Client: How does a binder hold on to a surface where small greasy side chains lie among acids and a histidine? It has to cover the nonpolar parts without leaving the polar ones short of partners. My target is a response regulator transcription factor from an unclassified Roseateles, possibly just one domain, and my binder is a nanobody.

Target: MTHGASPFTAREGDILDAIAHGLSCREIGAALGISESTVRKHRSNMLAKVGAHNAAGLVVVARLRGWLRQPQGPPGRSSALRA

Starting nanobody: QVQLVESGGGLVQPGGSLRLSCAASGIDISDAFVGWYRQAPGKQRELVARSSSNGGTNYADSVKGRFTISRDNDKSTVYLQMNSLKPEDTAVYYCNILKYDPDRGSFTDSWGQGTQVTVSS

The predicted pose of the binder on its target:
Amino acid sequence: MTHGASPFTAREGDILDAIAHGLSCREIGAALGISESTVRKHRSNMLAKVGAHNAAGLVVVARLRGWLRQPQGPPGRSSALRA
Amino acid sequence: QVQLVESGGGLVQPGGSLRLSCAASGIDISDAFVGWYRQAPGKQRELVARSSSNGGTNYADSVKGRFTISRDNDKSTVYLQMNSLKPEDTAVYYCNILKYDPDRGSFTDSWGQGTQVTVSS
Repeated sequence: MTHGASPFTAREGDILDAIAHGLSCREIGAALGISESTVRKHRSNMLAKVGAHNAAGLVVVARLRGWLRQPQGPPGRSSALRA
Repeated sequence: QVQLVESGGGLVQPGGSLRLSCAASGIDISDAFVGWYRQAPGKQRELVARSSSNGGTNYADSVKGRFTISRDNDKSTVYLQMNSLKPEDTAVYYCNILKYDPDRGSFTDSWGQGTQVTVSS
């Protein structure tokens, strides 16, 4: 079974990675050097792309589809997915 | 080479206190998010506390008012003061440093191996 390529741009991938680490839009903006409102706009577009309703749903979809760049936990631990 | 070493875990009675420390080497934490996560057996890892480089903090609701994150950037050390401990705080606690790498355009995280905290009579 083949997972599709990520639907996200490089910048959206950076924001997805930050969201998966639990950063708020304000924290993401500070880390990436862009405004909080710009981060919120990106998040809104990303939610629409995958039909998710919130950041938690976005991360769940991304984890299930294999779109996350890094495991969310200490080395050597498997991620538990919520189906 | 980045290395995080946690200490300060152990066995404590309910209502007791512990202070966890995380010594970071090979990394400047002054511009990083530093945090503590925990995982009880059979449960998902959860955020306990995170400190941003700007001084902002974020706590899980279950620990607010009982736990305090702090950092000493000059010593590259992160702390978690845990007061009024409860049996439900029993878990392995992990130190985490999350740093934006502008050269890569991405976030890089580092994790410790964890320290056990057990709260039981």

Consultant: All structures and effects here come from comparing computer predictions of the complex, not from measurement. Residues are numbered sequentially along each chain, without an antibody scheme.

At the start, the nanobody's Phe33 in CDR1 and Leu98, Tyr100 and Phe107 in CDR3 cover a patch around target Ala18, Leu23, Ala31 and Leu32. Its Arg50, in CDR2, pairs with target Glu27. This design is our baseline until a variant improves on it.

Client: True or false: F33W with R50K would favor binding.

Consultant: False; the pair is predicted to disfavor it. Binder Phe33 rests on target Leu23, Glu27 and Ala31, while binder Arg50 adds a hydrogen bond to the target's Gly22 backbone to its salt bridge. The variant has no reliable placement. Tryptophan may be too bulky, or lysine may not reproduce arginine's bonding geometry.

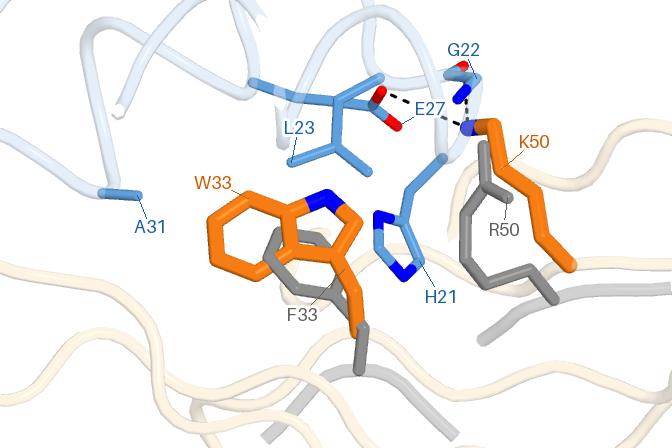
F33W and R50K, with old side chains gray, new ones orange, and target His21, Gly22, Leu23, Glu27 and Ala31 blue. These views use one predicted model apiece and draw its polar contacts as dashes; the text goes by what most predictions agree on, which may be fewer bonds.

Client: Tell me whether R50P with F107Y leaves binding better or worse.

Consultant: Worse, in the prediction, and the pose is uncertain. Proline cannot supply Arg50's charge or hydrogen bond, and tyrosine adds a hydroxyl to a binder ring lying against target Ala18, Leu23, Ala31 and Leu32. Either could be responsible.

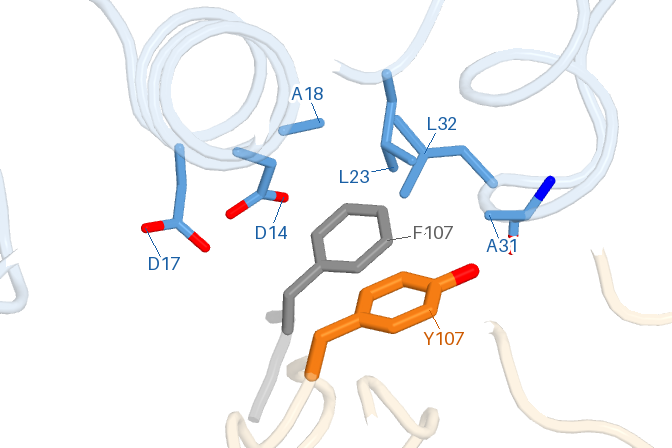
F107Y laid onto the earlier pose, near target Ala18, Leu23, Ala31 and Leu32.

Client: What is the net effect of L98F with F107W?

Consultant: A large predicted gain, making this the new baseline. Binder Phe98 keeps leucine's contacts with target His21 and Leu23 and also reaches Ala18. Binder Trp107 hydrogen-bonds to the target's Asp14 backbone, something a phenylalanine ring cannot do, and trades contact with target Leu32 for Asp17. Binder Asn96 also gains a hydrogen bond to target His21. The larger side chains probably fill the site better, though I can't divide the credit.

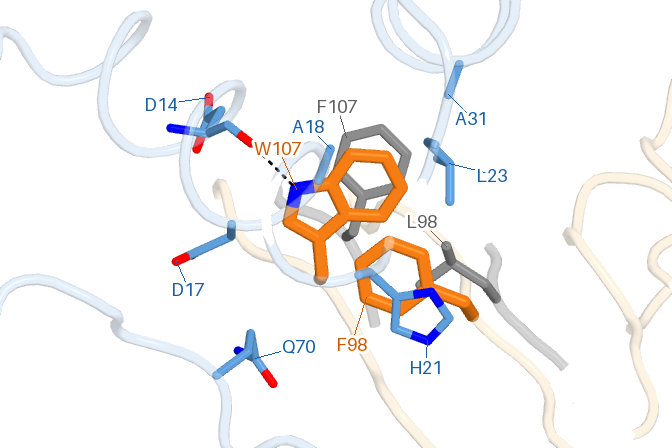
L98F and F107W among target Asp14, Asp17, Ala18, His21 and Leu23.

Client: Would I regret ordering F98L with Y100F?

Consultant: Probably; predicted binding gets much worse. Binder Leu98 no longer reaches target Ala18. Binder Phe100 still lies against target Asp14 and Leu32, but lacks the hydroxyl for bonding to that aspartate. The bond from binder Asn96 to target His21 goes too, so both packing and polar losses may count.

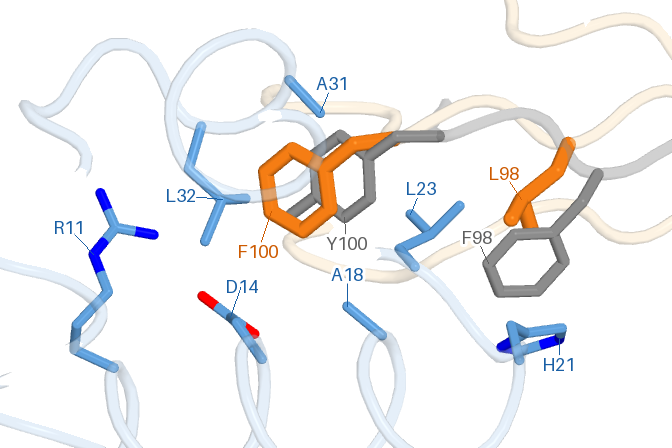
F98L and Y100F with target Asp14, Ala18, His21, Leu23 and Leu32.

Client: Could R50H with S106F cost the binder some grip?

Consultant: Yes, the modelled grip loosens. Shorter and mostly uncharged, binder His50 only grazes target Gly22 and Glu27, losing arginine's hydrogen bond and salt bridge. In CDR3, Ser106 skims target Gln70, whereas Phe106 finds no lasting partner. The nanobody shifts and makes new contacts, which apparently fail to compensate.

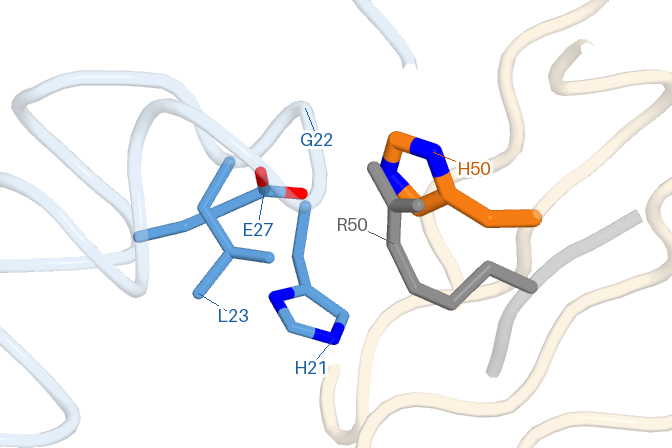
R50H beside target His21, Gly22, Leu23 and Glu27.

Client: True or false: N54F with F98N would favor binding.

Consultant: False; it is predicted to disfavor binding strongly, and no dependable pose emerges. Asn54, in CDR2, only brushes target Arg26 and Ala30, while binder Phe98 covers target Ala18, His21 and Leu23. I suspect the loss of that central ring to a small amide, but the mutations aren't separated here.

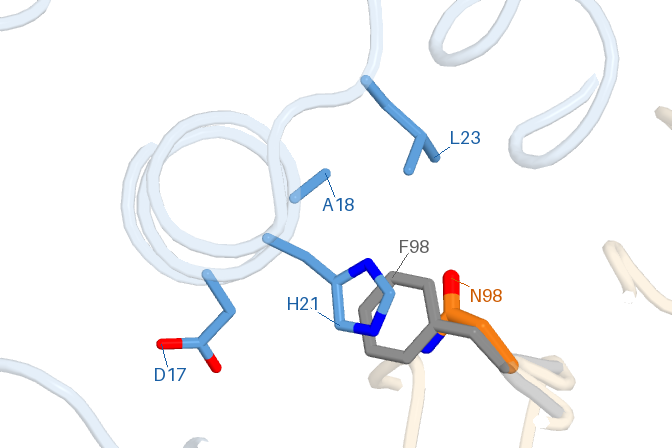
F98N laid onto the earlier pose, with target Asp17, Ala18, His21 and Leu23.

Client: Does F98W with Y100F bind better or worse than the baseline?

Consultant: Much worse, by prediction, with no trustworthy pose to inspect. Tryptophan may overfill the space binder Phe98 occupies beside target His21, and Y100F again removes the hydroxyl that serves target Asp14.

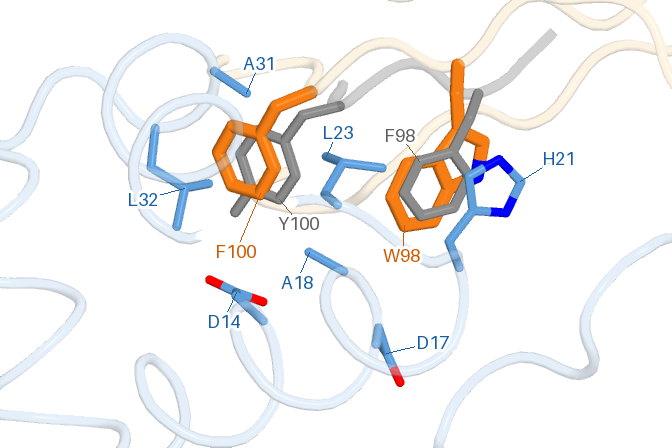
F98W and Y100F near target Asp14, Ala18, His21, Leu23 and Leu32.

Client: What is the net effect of N54Q, N96W, F98W and G105R together?

Consultant: A large predicted loss. In the baseline, Asn96 and Phe98 of CDR3 both engage target His21, while binder Asn54 and Gly105 sit at the margins. Two tryptophans could crowd that histidine and remove its hydrogen bond, but with four mutations and an unresolved pose, that is conjecture.

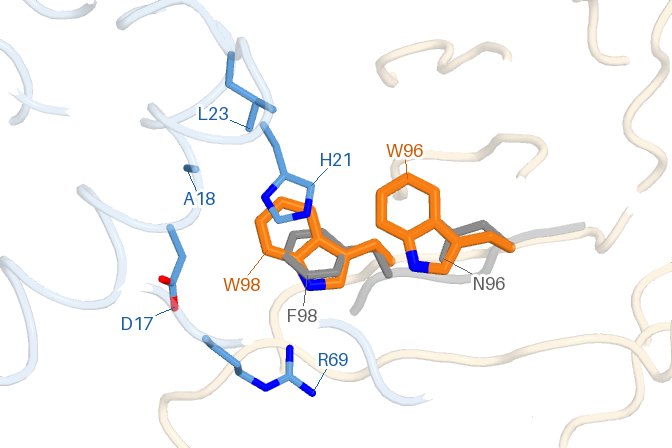
N96W and F98W with target Asp17, Ala18, His21, Leu23 and Arg69.

Client: Is the combination of S53P, G105A, S106L and T108L something I'd regret ordering?

Consultant: No, it improves predicted binding and becomes the baseline. Direct contacts don't explain why. Positions 53 in CDR2 and 108 in CDR3 have no stable target partner before or after, and binder Ala105 and Leu106 merely skim the surface. Elsewhere, binder Tyr37 gains a hydrogen bond to target His21, and binder Trp107 exchanges target Asp17 for Leu32. Adding proline and replacing glycine may steady the loops.

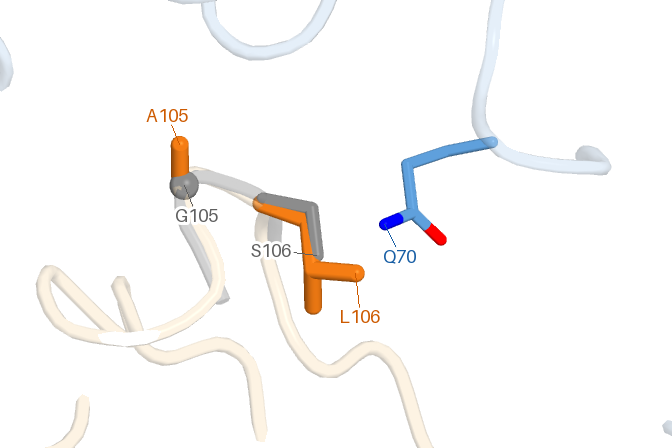
G105A and S106L near target Gln70.

Client: Could F33I cost some grip?

Consultant: No, the predicted grip tightens, and Ile33 joins the baseline. This CDR1 residue touches the same target Leu23, Glu27 and Ala31 as phenylalanine does, but the pose shifts. Binder Pro53 now meets target Ala30, while the binder's Tyr37 bond and some framework contacts with target Gly73 and Pro74 lapse. The smaller, branched side chain may let the nanobody settle more comfortably against the helix.

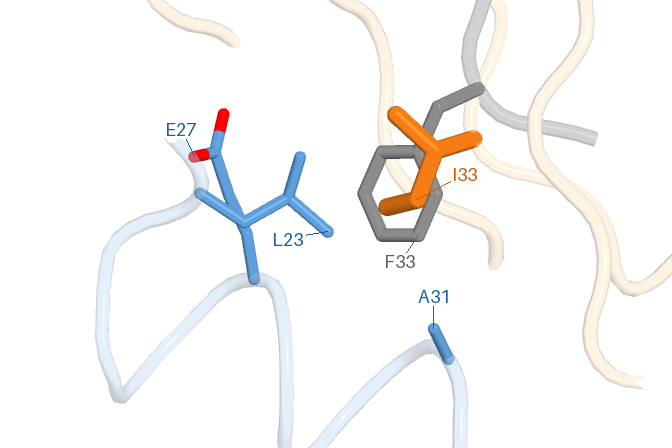
F33I against target Leu23, Glu27 and Ala31.

Client: True or false: D31T with D103S would favor binding.

Consultant: False; predicted binding is essentially unaffected, so the baseline stays. Position 31 in CDR1 hardly reaches target Ala31 with either side chain, and position 103 in CDR3 has no consistent contact. Neither negative charge seems important to the interface.

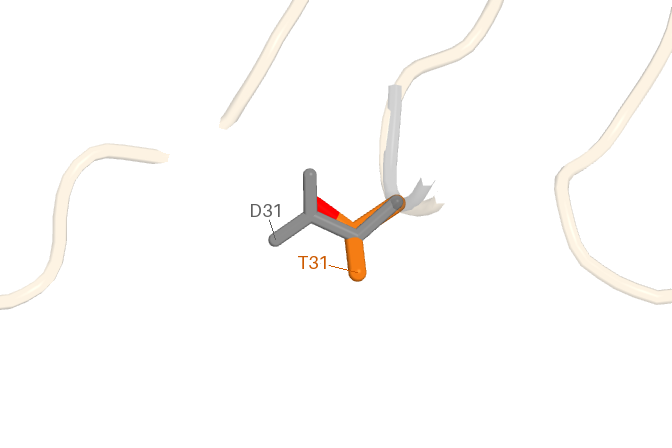
D31T, with no target residue close enough to be drawn.

Client: Tell me whether D31T alone is better or worse.

Consultant: Neither; computed binding looks about equal, and the mutation isn't kept. The pose moves, but binder Thr31 still only brushes target Ala31. This suggests that the previous pair isn't hiding two opposing effects.

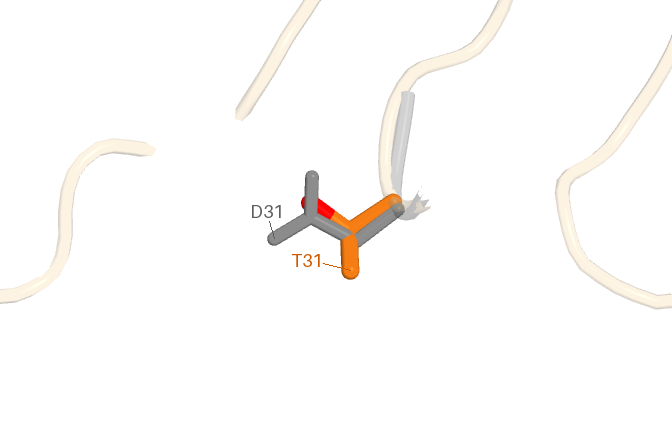
D31T on its own, with no target residue near enough to show.

Client: What is the net effect of N54F by itself?

Consultant: A net loss in predicted binding. Binder Asn54 now rests on target Ala30, and phenylalanine extends that contact to target Glu27 and Ala31. However, the pose shifts: binder Ile33 loses those same two residues, and binder Arg50 loses its bond to the target's Gly22 backbone. Even with a new bond from binder Ser52 to target Glu27, the ring seems to displace more useful contacts than it adds.

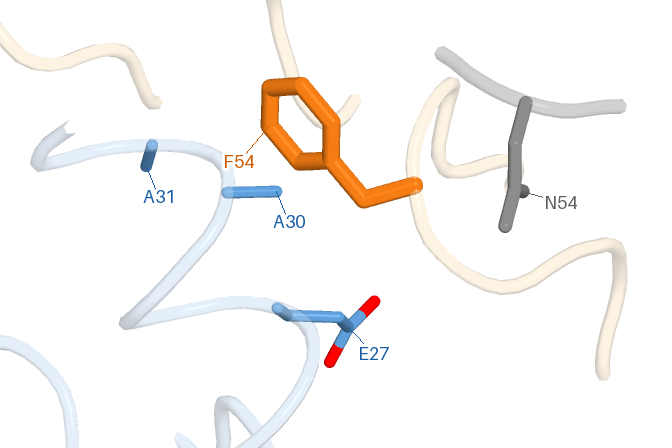
N54F, with the old binder laid onto the new pose, beside target Glu27, Ala30 and Ala31.

Client: Would I regret ordering N54E with W107F?

Consultant: Probably; binding is expected to get much worse. Binder Phe107 still covers target Ala18, Ala31 and Leu32, but the hydrogen bonds to target Asp14 and Gln70 are gone. Binder Glu54 draws away from target Ala30 and adds negative charge to a region holding target Glu27. Tryptophan's bonding plausibly matters, although the glutamate may share the blame.

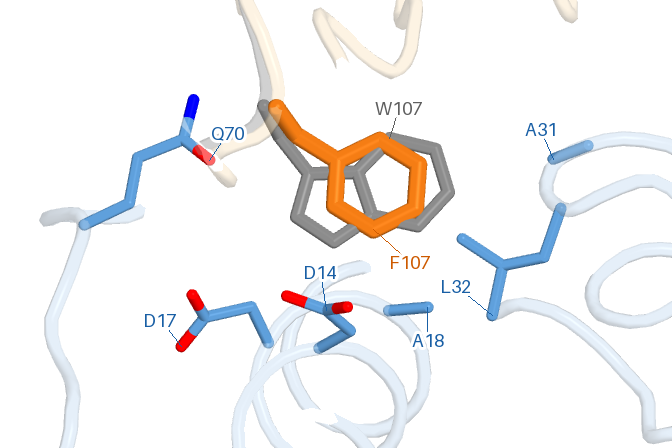
W107F among target Asp14, Ala18, Ala31, Leu32 and Gln70.

Client: Could D109Y cost the binder some of its hold?

Consultant: Yes, the modelled hold loosens greatly. Asp109, in CDR3, makes only glancing contact with target His21 and Ser79. Tyrosine hydrogen-bonds to the target backbone at Pro71 and Gly73, while binder Asn96 loses its bond to target His21. New bonds to a probably flexible loop may be poor payment for disturbing the histidine's surroundings.

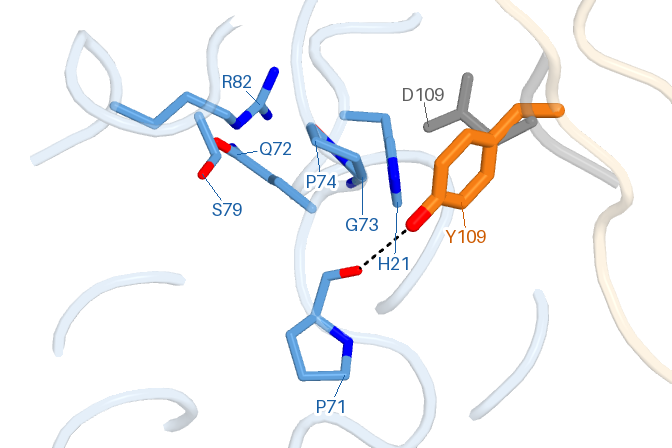
D109Y with target His21, Pro71, Gly73 and Ser79.

Client: True or false: I33Y with W107R would favor binding.

Consultant: False; predicted binding falls sharply, and the nanobody has no convincing placement. Arginine could in principle suit target Asp14, but it puts a charge where tryptophan covers target Ala18, Ala31 and Leu32. Tyrosine also returns a ring to binder position 33, where isoleucine outperforms phenylalanine. Both may hurt.

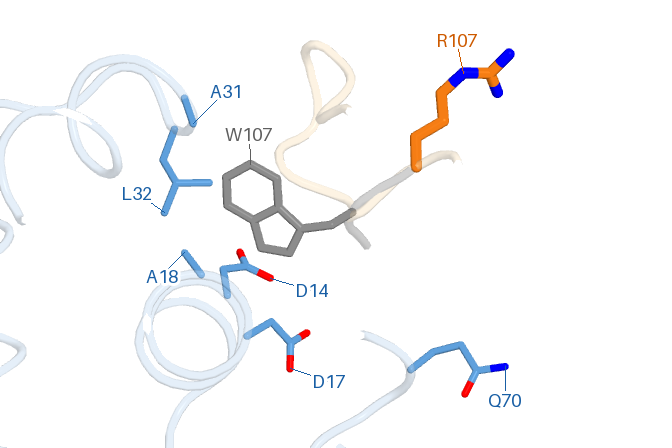
W107R near target Asp14, Asp17, Ala18, Ala31 and Leu32.

Client: Is binding better or worse with R50G, N96Y, Y100N and L108F?

Consultant: Far worse, as predicted, without a settled pose. The binder's Arg50, Asn96 and Tyr100 are the polar partners of target Glu27, His21 and Asp14 respectively, and all are replaced at once. Binder Leu108 has no regular contact to lose, so it is the least likely cause, though none is isolated.

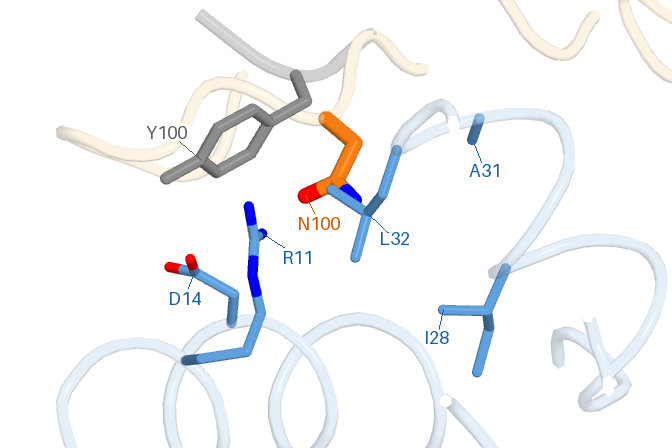
Y100N laid onto the earlier pose, near target Arg11, Asp14, Ala31 and Leu32.

Client: What is the net effect of R50K, N54K, Y100R and W107G?

Consultant: A large loss in computed binding, with the pose left undefined. Glycine removes binder Trp107's side chain, arginine replaces the ring lying on target Leu32, and the lysines alter the partners of target Glu27 and Ala30. Positive charge facing an acidic surface seems no substitute for fitted shape.

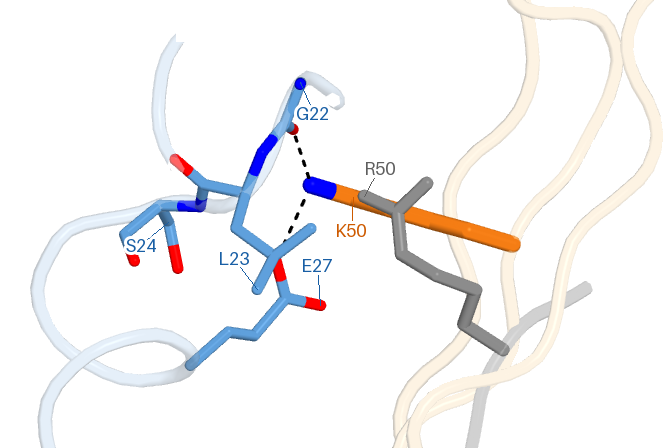
R50K beside target Gly22, Leu23, Ser24 and Glu27.

Client: Is N54R something I'd regret ordering?

Consultant: Not really; predicted binding is about unchanged, and the baseline stays. Binder Asn54 leans on target Ala30, whereas arginine hydrogen-bonds to that residue's backbone. At this edge, the new bond may only repay the cost of shedding water and ordering a long side chain.

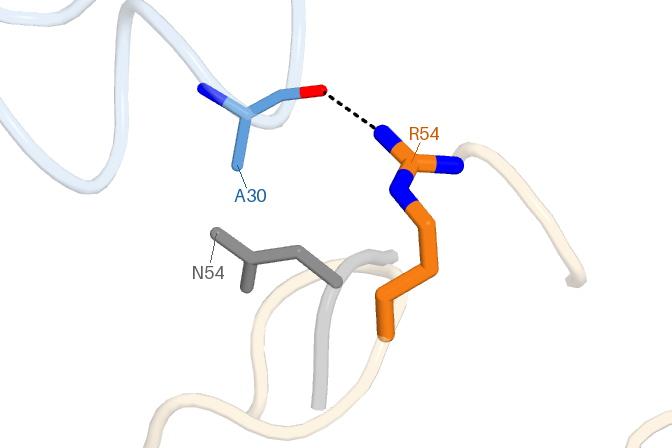
N54R next to target Ala30.

Client: Which design comes out best overall?

Consultant: The one carrying F33I, S53P, L98F, G105A, S106L, F107W and T108L. It is predicted to bind far better than the start, with a confidently modelled interface.

Its sequence: QVQLVESGGGLVQPGGSLRLSCAASGIDISDAIVGWYRQAPGKQRELVARSSPNGGTNYADSVKGRFTISRDNDKSTVYLQMNSLKPEDTAVYYCNIFKYDPDRALWLDSWGQGTQVTVSS

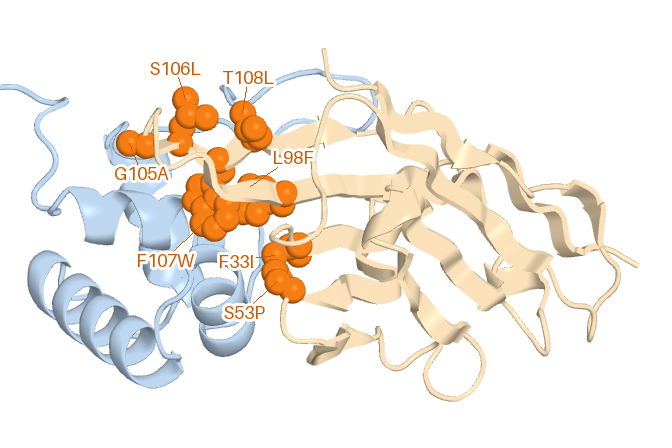
The whole final complex, with the target pale blue, the binder pale orange, and side chains that differ from the start as orange spheres.

Client: So what does this target want from a binder?

Consultant: The predictions favor fitted nonpolar cover over target Ala18, Leu23, Ala31 and Leu32, with polar partners around it. In CDR3, that means phenylalanine at 98, tyrosine at 100 and tryptophan at 107, the last two combining a ring with a hydrogen bond to target Asp14. At binder position 33 they prefer isoleucine to an aromatic ring. They also favor keeping binder Arg50 for target Glu27 and the Gly22 backbone, and binder Asn96 for target His21. Most of these preferences rest on combined mutations, as does the possible benefit of steadier loops.

Binder positions 31 and 103 tolerate the small polar replacements tried, and 54 accepts arginine. The predictions argue against phenylalanine at 54 and tyrosine at 109, where new contacts come at the expense of existing ones. They also disfavor variants that crowd target His21, replace binder Arg50, or exchange the central aromatic side chains for small or charged ones.